# Side-chain changes in a nanobody designed against a short-chain dehydrogenase

Target, a short-chain dehydrogenase sequence from Bacillaceae: MVANKVVFITGAASGIGYEIGVEFAKQGAKIAFSDVNENVHEVVKDLNEKGYDCISFTCDVTKEDDIQQSIQATFNHYGRMDVLIGVASGKCGFTTLSIFQGR

Starting binder, a nanobody (VHH): QVQLQESGGGLVQAGGSLRLSCAASGRTDSIIIMGWFRQAPGKEREFVAAVIVISGRTYNADSVKGRFTISRDNAKNTVSLQMNSLKPEDTAVYYCAAKAIDEDTGISIDYWGQGTQVTVSS

The two are predicted to dock like this:
């Protein structure tokens, strides 16, 4: 389902976002982990040491420029971006990011 | 599209139990997370429990750990919330939620049910 796909996930430093990213990586996906909390970089460093192909961004989803820059950087790194998963930072839950509507 | 329908709410005395159910229909194969939120009068909606579809792993809010259990029947695309040892502060409208990946855009979309009332009397 997600093998060889490039997945960008917000709210991914902890909780449900992190778990989704790890599970997709186990399925063979390439993951961009993003979160407003800078500890997302240590999370990805640990995952890279375990052999998972992933990158990280500090990204405030309430700032359109942060999202656009992170998405562009993901595309530049992997050459594609297939899936975007929006998870609320600081909550285990659900969000819809308004800047993605209409794409 | 995904449609969600909750059932099982009602009135129960403190210490009692209820089981909520949520049936998903539509493009259910795109669902990656299912879960429950609740909203008490005058309060913000809060997370209760979720299950990650691909792994089966579950998460519970601290306020309900040990009392509520989320489970999912993959064959029926239903998620249930078993609520035990209910307290008056569990009184709220409970919403089923699903996060699904839109096949056309690749962007995740959140879907919500209409809610089911749970009232716990002292």
């Amino acid at each position: 389902m997600v093998a060889n796909k490039v997945v960008f996930i917000t709210g991914a430093a902890s909780g449900i976002g992190y778990e989704i990213g790890v599970e997709f990586a186990k399925q063979g996906a390439k993951i961009a982990f993003s979160d407003v909390n800078e500890n997302v970089h240590e999370v990805v460093k640990d995952l890279n040491e375990k052999g998972y192909d992933c990158i990280s961004f500090t990204c405030d989803v309430t700032k359109e420029d942060d999202i656009q820059q992170s998405i562009q950087a993901t595309f530049n790194h992997y050459g594609r971006m297939d899936v975007l998963i929006g998870v609320a930072s600081g909550k285990c839950g659900f969000t819809t990011l308004s800047i993605f509507q209409g794409r | 599209q995904v449609q969600l329908q909750e059932s099982g709410g009602g009135l129960v005395q403190a210490g009692g139990s209820l089981r909520l159910s949520c049936a998903a229909s539509g493009r259910t194969d795109s669902i990656i997370i299912m879960g429950w939120f609740r909203q008490a009068p005058g309060k913000e909606r809060e997370f209760v429990a979720a299950v990650i579809v691909i792994s089966g792993r579950t998460y519970n809010a601290d306020s309900v750990k040990g009392r509520f259990t989320i489970s999912r029947d993959n064959a029926k695309n239903t998620v249930s919330l078993q609520m035990n040892s209910l307290k008056p502060e569990d009184t709220a409208v409970y919403y089923c939620a699903a996060k699904a990946i839109d096949e056309d855009t690749g962007i995740s979309i959140d879907y919500w049910g209409q809610g089911t009332q749970v009232t716990v009397s002292s």

The site comprised a helical face of the target (Ile16 to Gln27), a strand (Val83 to Gly86) and the stretch around Phe94 and Phe100. Initially, the binder's CDR2 lay against the helix and its CDR3 ran along the strand. Numbering is sequential along each chain and follows no antibody scheme.

All structures and binding outcomes were computed, and none was measured. Each variant was compared with the baseline, the best design up to that point.

## 1. I52F

The predicted affinity conferred by I52F about equalled that of the baseline. In CDR2, Ile52 had packed against target Glu19, and the larger phenylalanine also reached Ile20 and Glu23. Neighbouring binder residues both gained and lost hydrophobic contacts, which may have offset the wider coverage. The change was not kept.

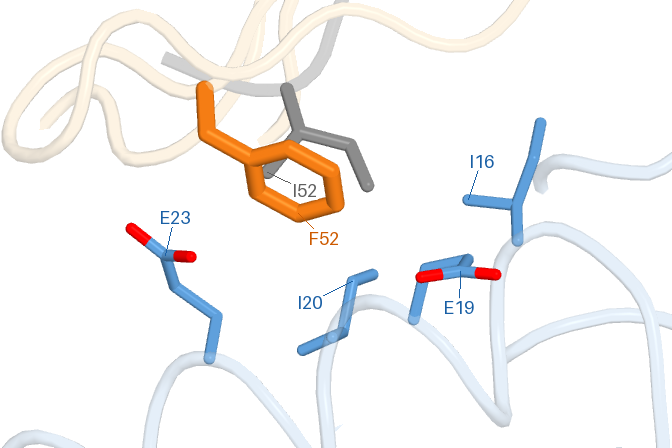
I52F beside target Ile16, Glu19, Ile20 and Glu23, with the old side chain gray, the new one orange and target residues blue. Each close-up shows one of several predicted models, with close polar atoms joined by dashes; the text goes by what most predictions agree on, which may be fewer bonds.

## 2. A97I and A98I

The A97I/A98I variant was predicted to bind about as well as the baseline. At the base of CDR3, Ile97 met target Phe94 as alanine had, while position 98 lost its marginal contact there. Binder Trp112 also left Phe94, and other nearby contacts lapsed. The added bulk found no new partner, and both changes were dropped.

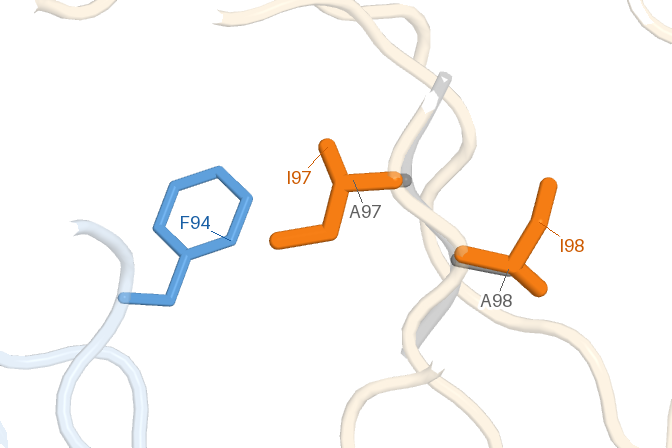
A97I and A98I near target Phe94.

## 3. I54N

For I54N, the prediction was stronger binding. Ile54 in CDR2 had rested on target Glu23, Phe24 and Gln27, whereas asparagine only grazed Glu23 and Gln27. The reduced contact did not explain the gain, although a polar amide may suit these polar neighbours better than a hydrocarbon does. This variant became the baseline.

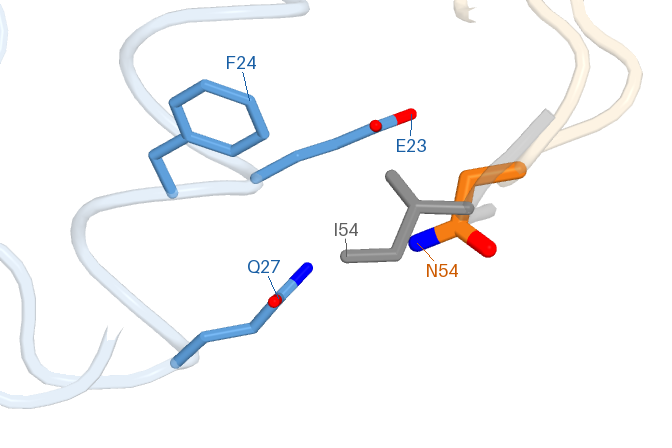
I54N with target Glu23, Phe24 and Gln27.

## 4. I32F and I52F

Together, I32F and I52F raised predicted binding above the baseline. In CDR1, Phe32 retained the isoleucine's contacts with target Ile20 and Ile85 and added Phe24, bridging the hydrophobic surfaces of helix and strand. Phe52 exchanged target Ile16 for Glu23 while staying on Glu19 and Ile20. Binder Arg57 gained a salt bridge to Glu23 and a hydrogen bond to the Glu19 backbone.

I52F alone had been neutral on an earlier baseline, which pointed to Phe32 or to the combination, but I32F was not tested alone. Both changes were carried forward.

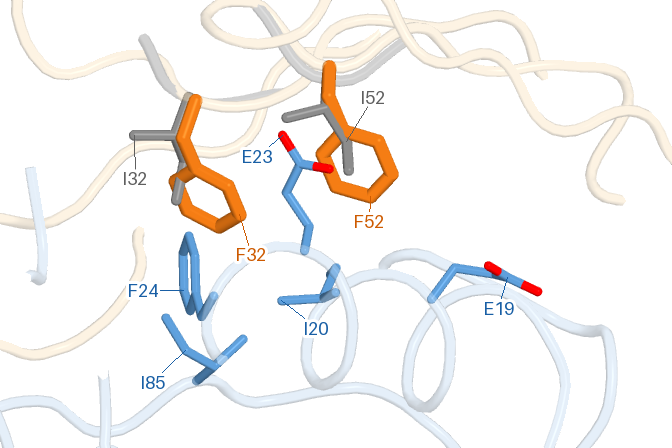
I32F and I52F with target Glu19, Ile20, Glu23, Phe24 and Ile85, the old binder laid onto the new pose.

## 5. F32I and K99F

According to the prediction, the F32I/K99F variant bound far worse than the baseline. It could not be placed reliably, so its contacts were unknown. The changes removed the ring at 32 and a CDR3 lysine that had lain against target Ile20 and donated a hydrogen bond to the Gly86 backbone, which a phenylalanine side chain cannot do. Either loss could have been responsible, and neither change was kept.

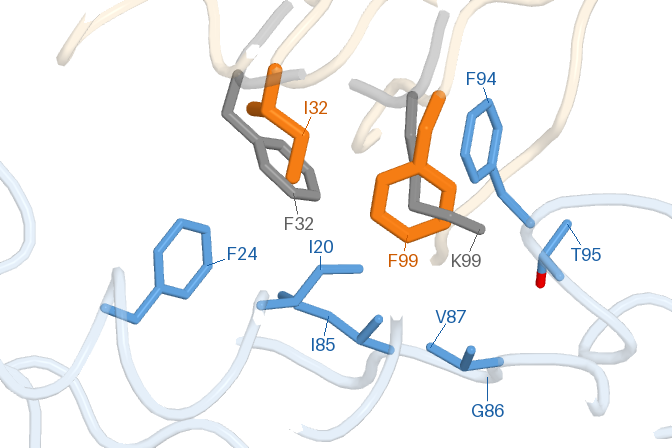
F32I and K99F near target Ile20, Phe24, Ile85 and Gly86.

## 6. G106E and S108L

In our computational screen, G106E with S108L was predicted to weaken binding greatly, and no dependable binding geometry emerged. Gly106 and Ser108 of CDR3 had both made main-chain hydrogen bonds with target Leu84. Ser108 had also contacted Ile85 and bonded to the Gly86 backbone. Leucine lacks the hydroxyl and might crowd this pairing, although the glutamate may have contributed too. The baseline was retained.

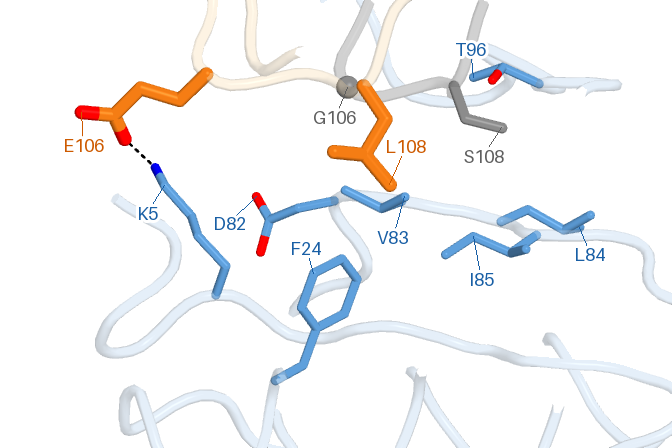
G106E and S108L along target Asp82, Val83, Leu84 and Ile85.

## 7. F32H

The predicted affinity conferred by F32H trailed that of the baseline by a wide margin. Histidine stayed on target Phe24 but lost Ile20 and Ile85, and binder Ile101 also left Ile85. This single change suggested that a smaller, more polar ring could not replace phenylalanine in the hydrophobic patch. Phe32 was retained.

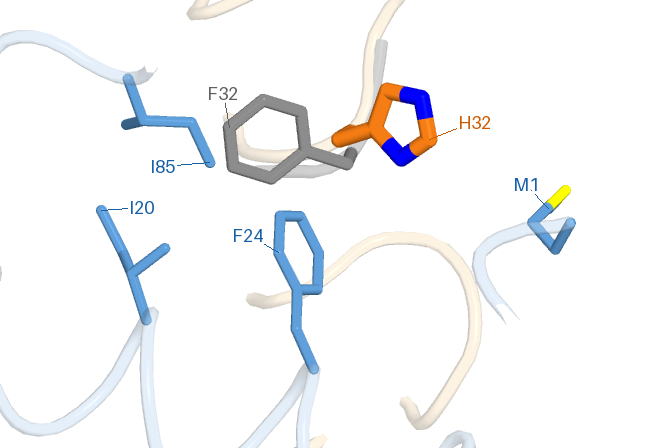
F32H with target Ile20, Phe24 and Ile85.

## 8. R57K

The R57K variant was expected to bind worse than the baseline. Arg57 in CDR2 had formed salt bridges with target Glu19 and Glu23 and a hydrogen bond to the Glu19 backbone. Lysine lost these but remained near the like-charged target Lys26. Positive charge alone was apparently insufficient without arginine's reach and broad guanidinium group, so the arginine stayed.

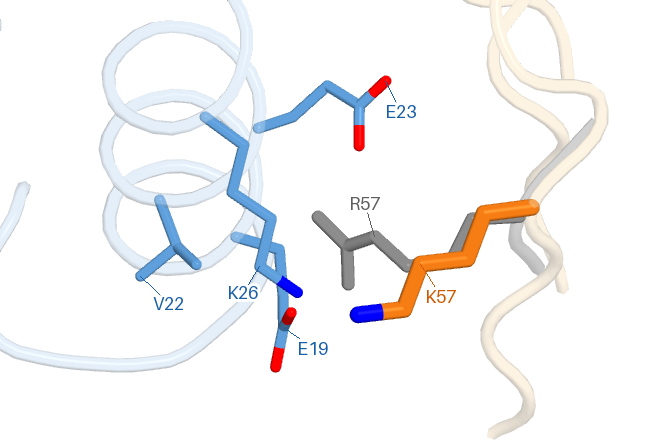
R57K among target Glu19, Val22, Glu23 and Lys26.

## 9. G106Q and D110V

For G106Q with D110V, the prediction was essentially unchanged binding. Gln106 preserved the main-chain bond to target Leu84 and added contact with Phe100, so the pairing did not strictly require glycine. Position 110, also in CDR3, had no persistent target contact as either aspartate or valine. Neither change was adopted.

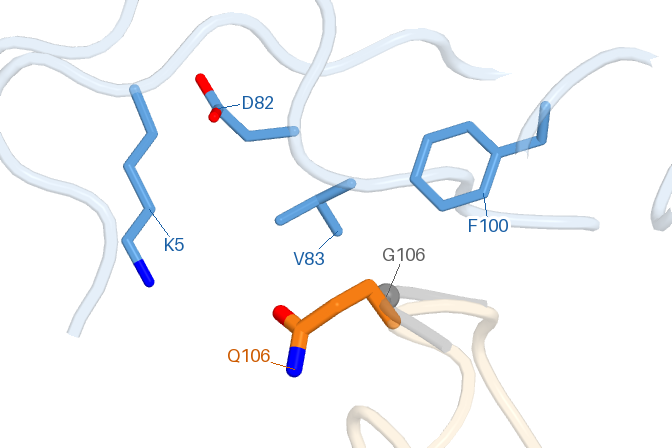
G106Q near target Lys5, Asp82, Val83 and Phe100, the old binder laid onto the new pose.

## 10. D29G

D29G left predicted binding level with the baseline. Asp29 in CDR1 had made no lasting contact with the target, and glycine merely brushed target Met1. Binder Asp110 regained contact with target Phe94 without evident benefit. Position 29 appeared peripheral, and the change was not kept.

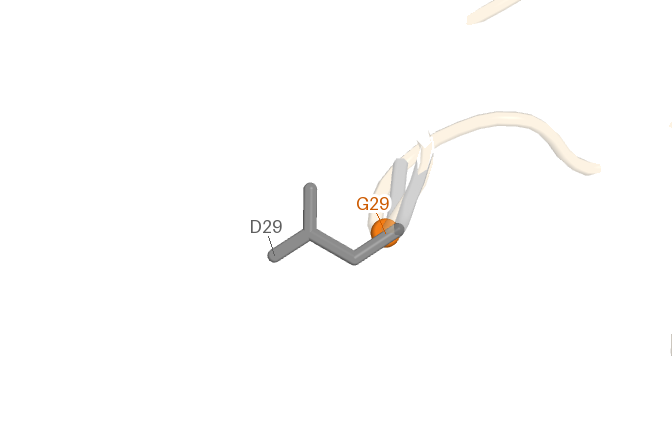
D29G, with no target residue close enough to be drawn.

## 11. F32W

According to the prediction, the F32W variant bound much more weakly than the baseline, and its position on the target was uncertain. Tryptophan is aromatic and largely hydrophobic, but its fused rings may have been too large for the space among target Ile20, Phe24 and Ile85. Phe32 again remained in place.

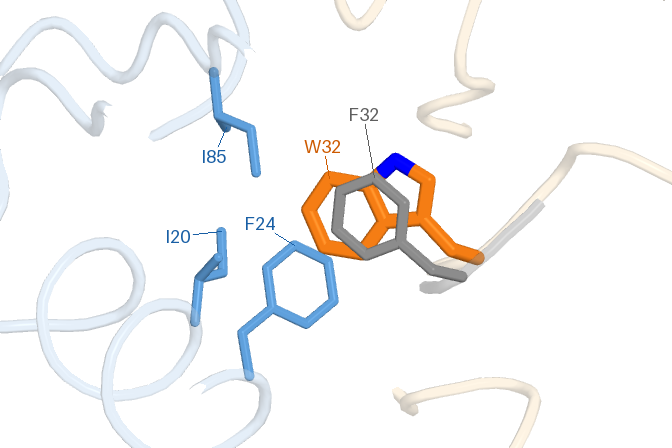
F32W with target Ile20, Phe24 and Ile85.

## 12. F32R and A97L

In our screen, F32R with A97L was predicted to weaken binding severely. Arg32 held none of the phenylalanine's contacts, and binder position 97 was away from the target both before and after. The pose shifted, and binder Arg57 lost its bonds to target Glu19. A charge facing the hydrophobic patch was the likelier cause, though it was not isolated. Both changes were discarded.

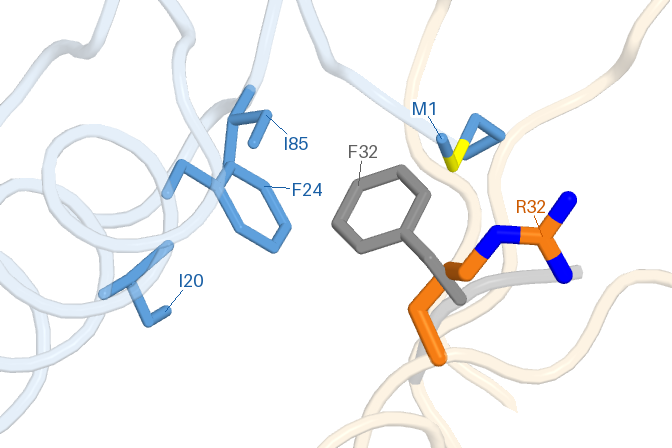
F32R near target Met1, Ile20, Phe24 and Ile85.

## 13. F32A and I107Y

The predicted affinity conferred by F32A with I107Y fell far below that of the baseline, with no trustworthy model of the complex. Alanine removed the ring spanning target Ile20, Phe24 and Ile85, while tyrosine replaced a CDR3 isoleucine seated on target Leu84. The earlier results at 32 made the alanine suspect and left the tyrosine's own effect unknown. Neither was kept.

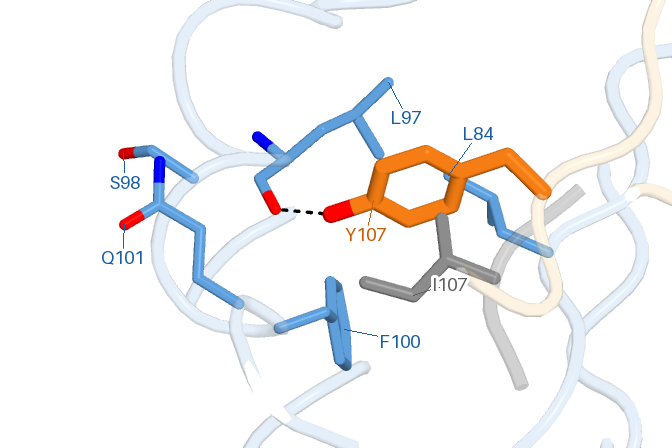
I107Y near target Leu84, Leu97, Phe100 and Gln101.

## 14. N54R

The N54R variant was expected to bind about as well as the baseline. Asn54 had only skimmed target Gln27, and arginine made similarly slight contact with Gln27 and Met1. This edge position seemed to accept polar side chains of quite different length and charge. Asn54 was retained.

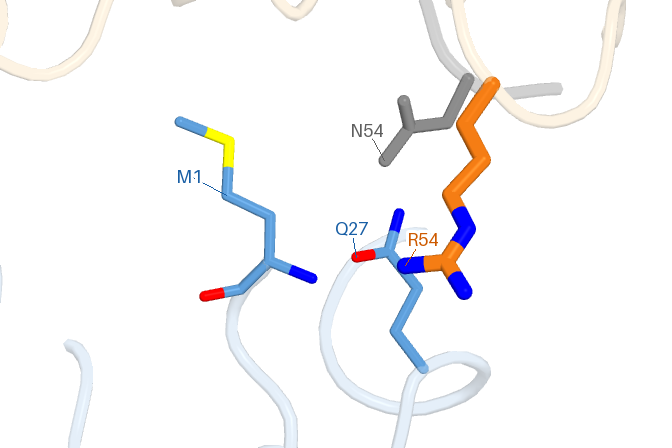
N54R with target Met1 and Gln27.

## 15. S55Y and G106Q

For S55Y with G106Q, the prediction was much weaker binding, without a well-defined pose. Ser55 in CDR2 had hydrogen-bonded to target Glu23, and Gly106 had paired with target Leu84. Because Gln106 had been tolerated in variant 9, suspicion fell on the bulky tyrosine beside the helix, although it was not tested alone. The baseline stood.

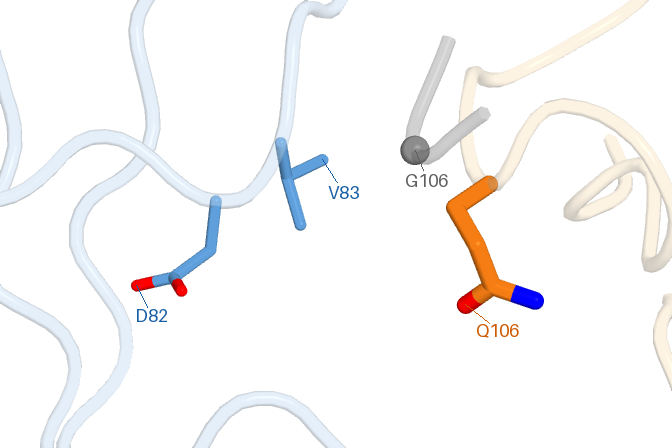
G106Q near target Asp82 and Val83, the variant laid onto the earlier design's pose.

## 16. F32A and S55D

Combining F32A and S55D lowered predicted binding relative to the baseline. The binder adopted a different pose, with Ala32 on target Gly86, Val87 and Ala88, away from the patch that phenylalanine had occupied. Asp55 lost the serine's hydrogen bond to target Glu23, plausibly through repulsion between carboxylates. The two effects could not be separated, and both changes were dropped.

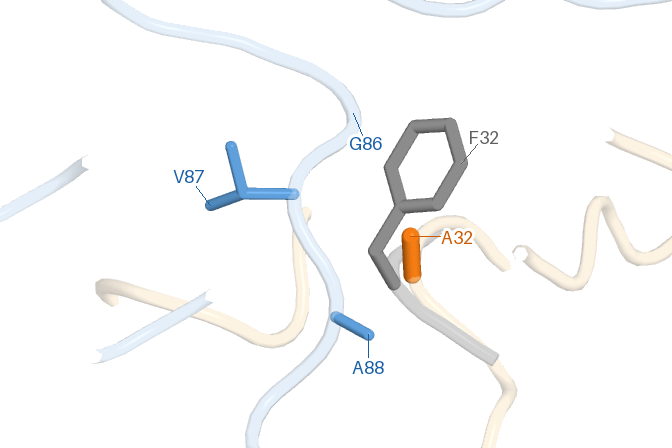
F32A with target Gly86, Val87 and Ala88, the old binder laid onto the new pose.

## 17. S55P and Y59I

According to the prediction, the S55P/Y59I variant bound better than the baseline. Pro55 packed against target Glu23 in place of the serine's hydrogen bond, and binder Asn54 gained a hydrogen bond to target Gln27 through the backbone. Also in CDR2, Ile59 kept the tyrosine's contact with target Glu19 but gave up Gly15 and Ile16. Proline may have steadied the loop in a favorable shape, but neither change was isolated. This variant became the baseline.

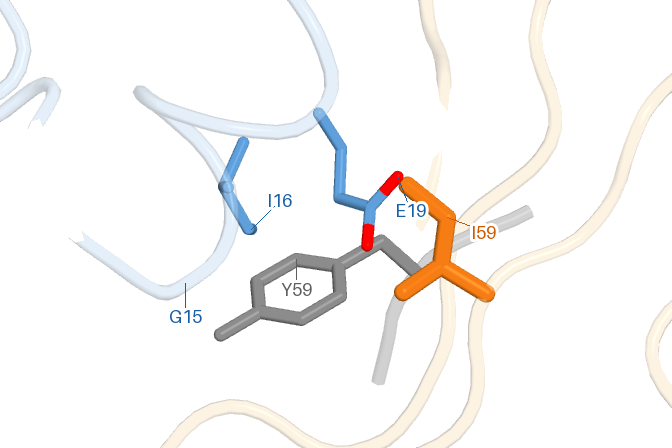
Y59I with target Gly15, Ile16 and Glu19.

## 18. I33Y

In our screen, I33Y was predicted to weaken binding. Ile33 in CDR1 had made only glancing contact with target Ile16 and Ile20, whereas tyrosine packed against both, and binder Lys99 gained contact with target Ile85. These additions did not account for the decline, though crowding or burial of the hydroxyl was possible. Ile33 was retained.

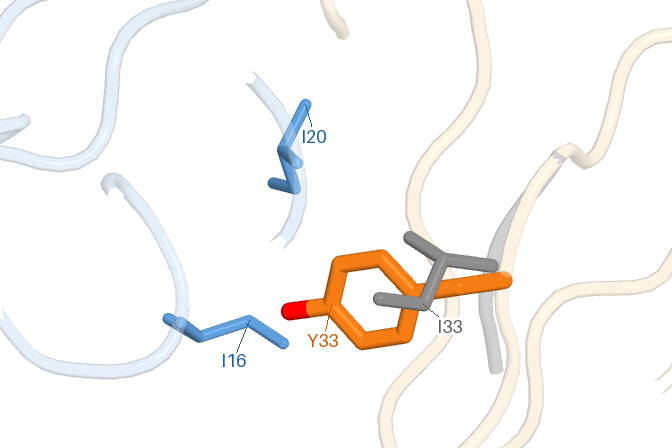
I33Y with target Ile16 and Ile20.

## 19. T105W and G106V

The predicted affinity conferred by T105W with G106V trailed far behind that of the baseline. In CDR3, tryptophan lost the threonine's light contacts with target Asp82, Phe100 and Gln101. Val106 kept the main-chain bond to target Leu84, but binder Ile101 left target Ile85. These modest differences did not readily explain so large a drop, though the added bulk may have strained the loop. Neither change was kept.

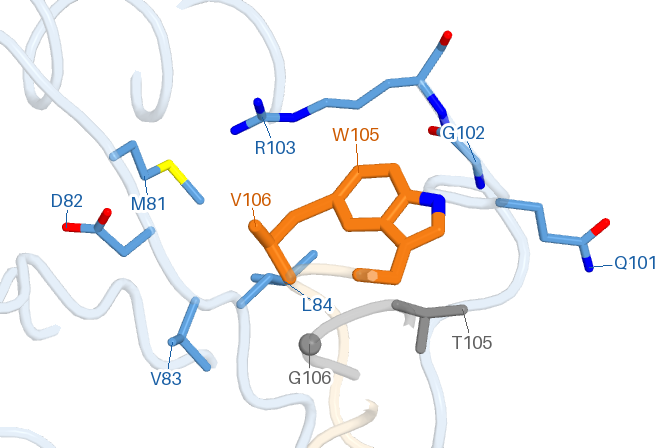
T105W and G106V near target Asp82, Val83, Leu84 and Gln101.

## Final design and the preferences of the target

The best design was variant 17, carrying I32F, I52F, I54N, S55P and Y59I. Its interface was modelled with confidence, and it was predicted to bind far better than the starting nanobody.

Final binder: QVQLQESGGGLVQAGGSLRLSCAASGRTDSIFIMGWFRQAPGKEREFVAAVFVNPGRTINADSVKGRFTISRDNAKNTVSLQMNSLKPEDTAVYYCAAKAIDEDTGISIDYWGQGTQVTVSS

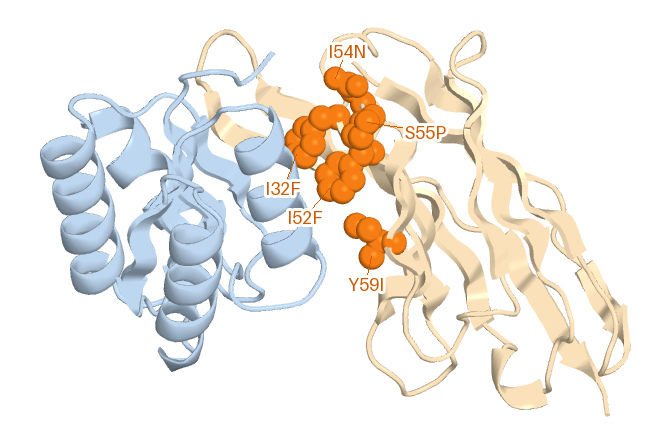
The whole final complex, with the target pale blue, the binder pale orange and side chains that differ from the start as orange spheres.

The predictions favored phenylalanine at binder position 32, spanning target Ile20, Phe24 and Ile85, and arginine at 57, engaging target Glu19 and Glu23. Along the rest of the helix, they favored a polar residue at 54 and the pairing of Pro55 with Ile59, while Phe52 helped only in a variant that also carried Phe32.

CDR3 held the target's strand through main-chain bonds from positions 106 and 108 to Leu84, with Lys99 and Ser108 bonding to the Gly86 backbone. Binder Ile101 covered target Phe24, Val83 and Ile85, and Ile107 covered target Leu84, Leu97 and Phe100. This arrangement appeared worth preserving, although none of these binder positions was changed alone.

The predictions argued against histidine or tryptophan at 32, lysine at 57 and tyrosine at 33. Evidence from paired changes also cautioned against small or charged residues at 32, tyrosine or aspartate at 55, and bulky hydrophobic replacements at 99, 105 and 108. Overall, they favored closely fitted hydrophobic side chains between the target's helix and strand, with polar partners along the helix's exposed edge.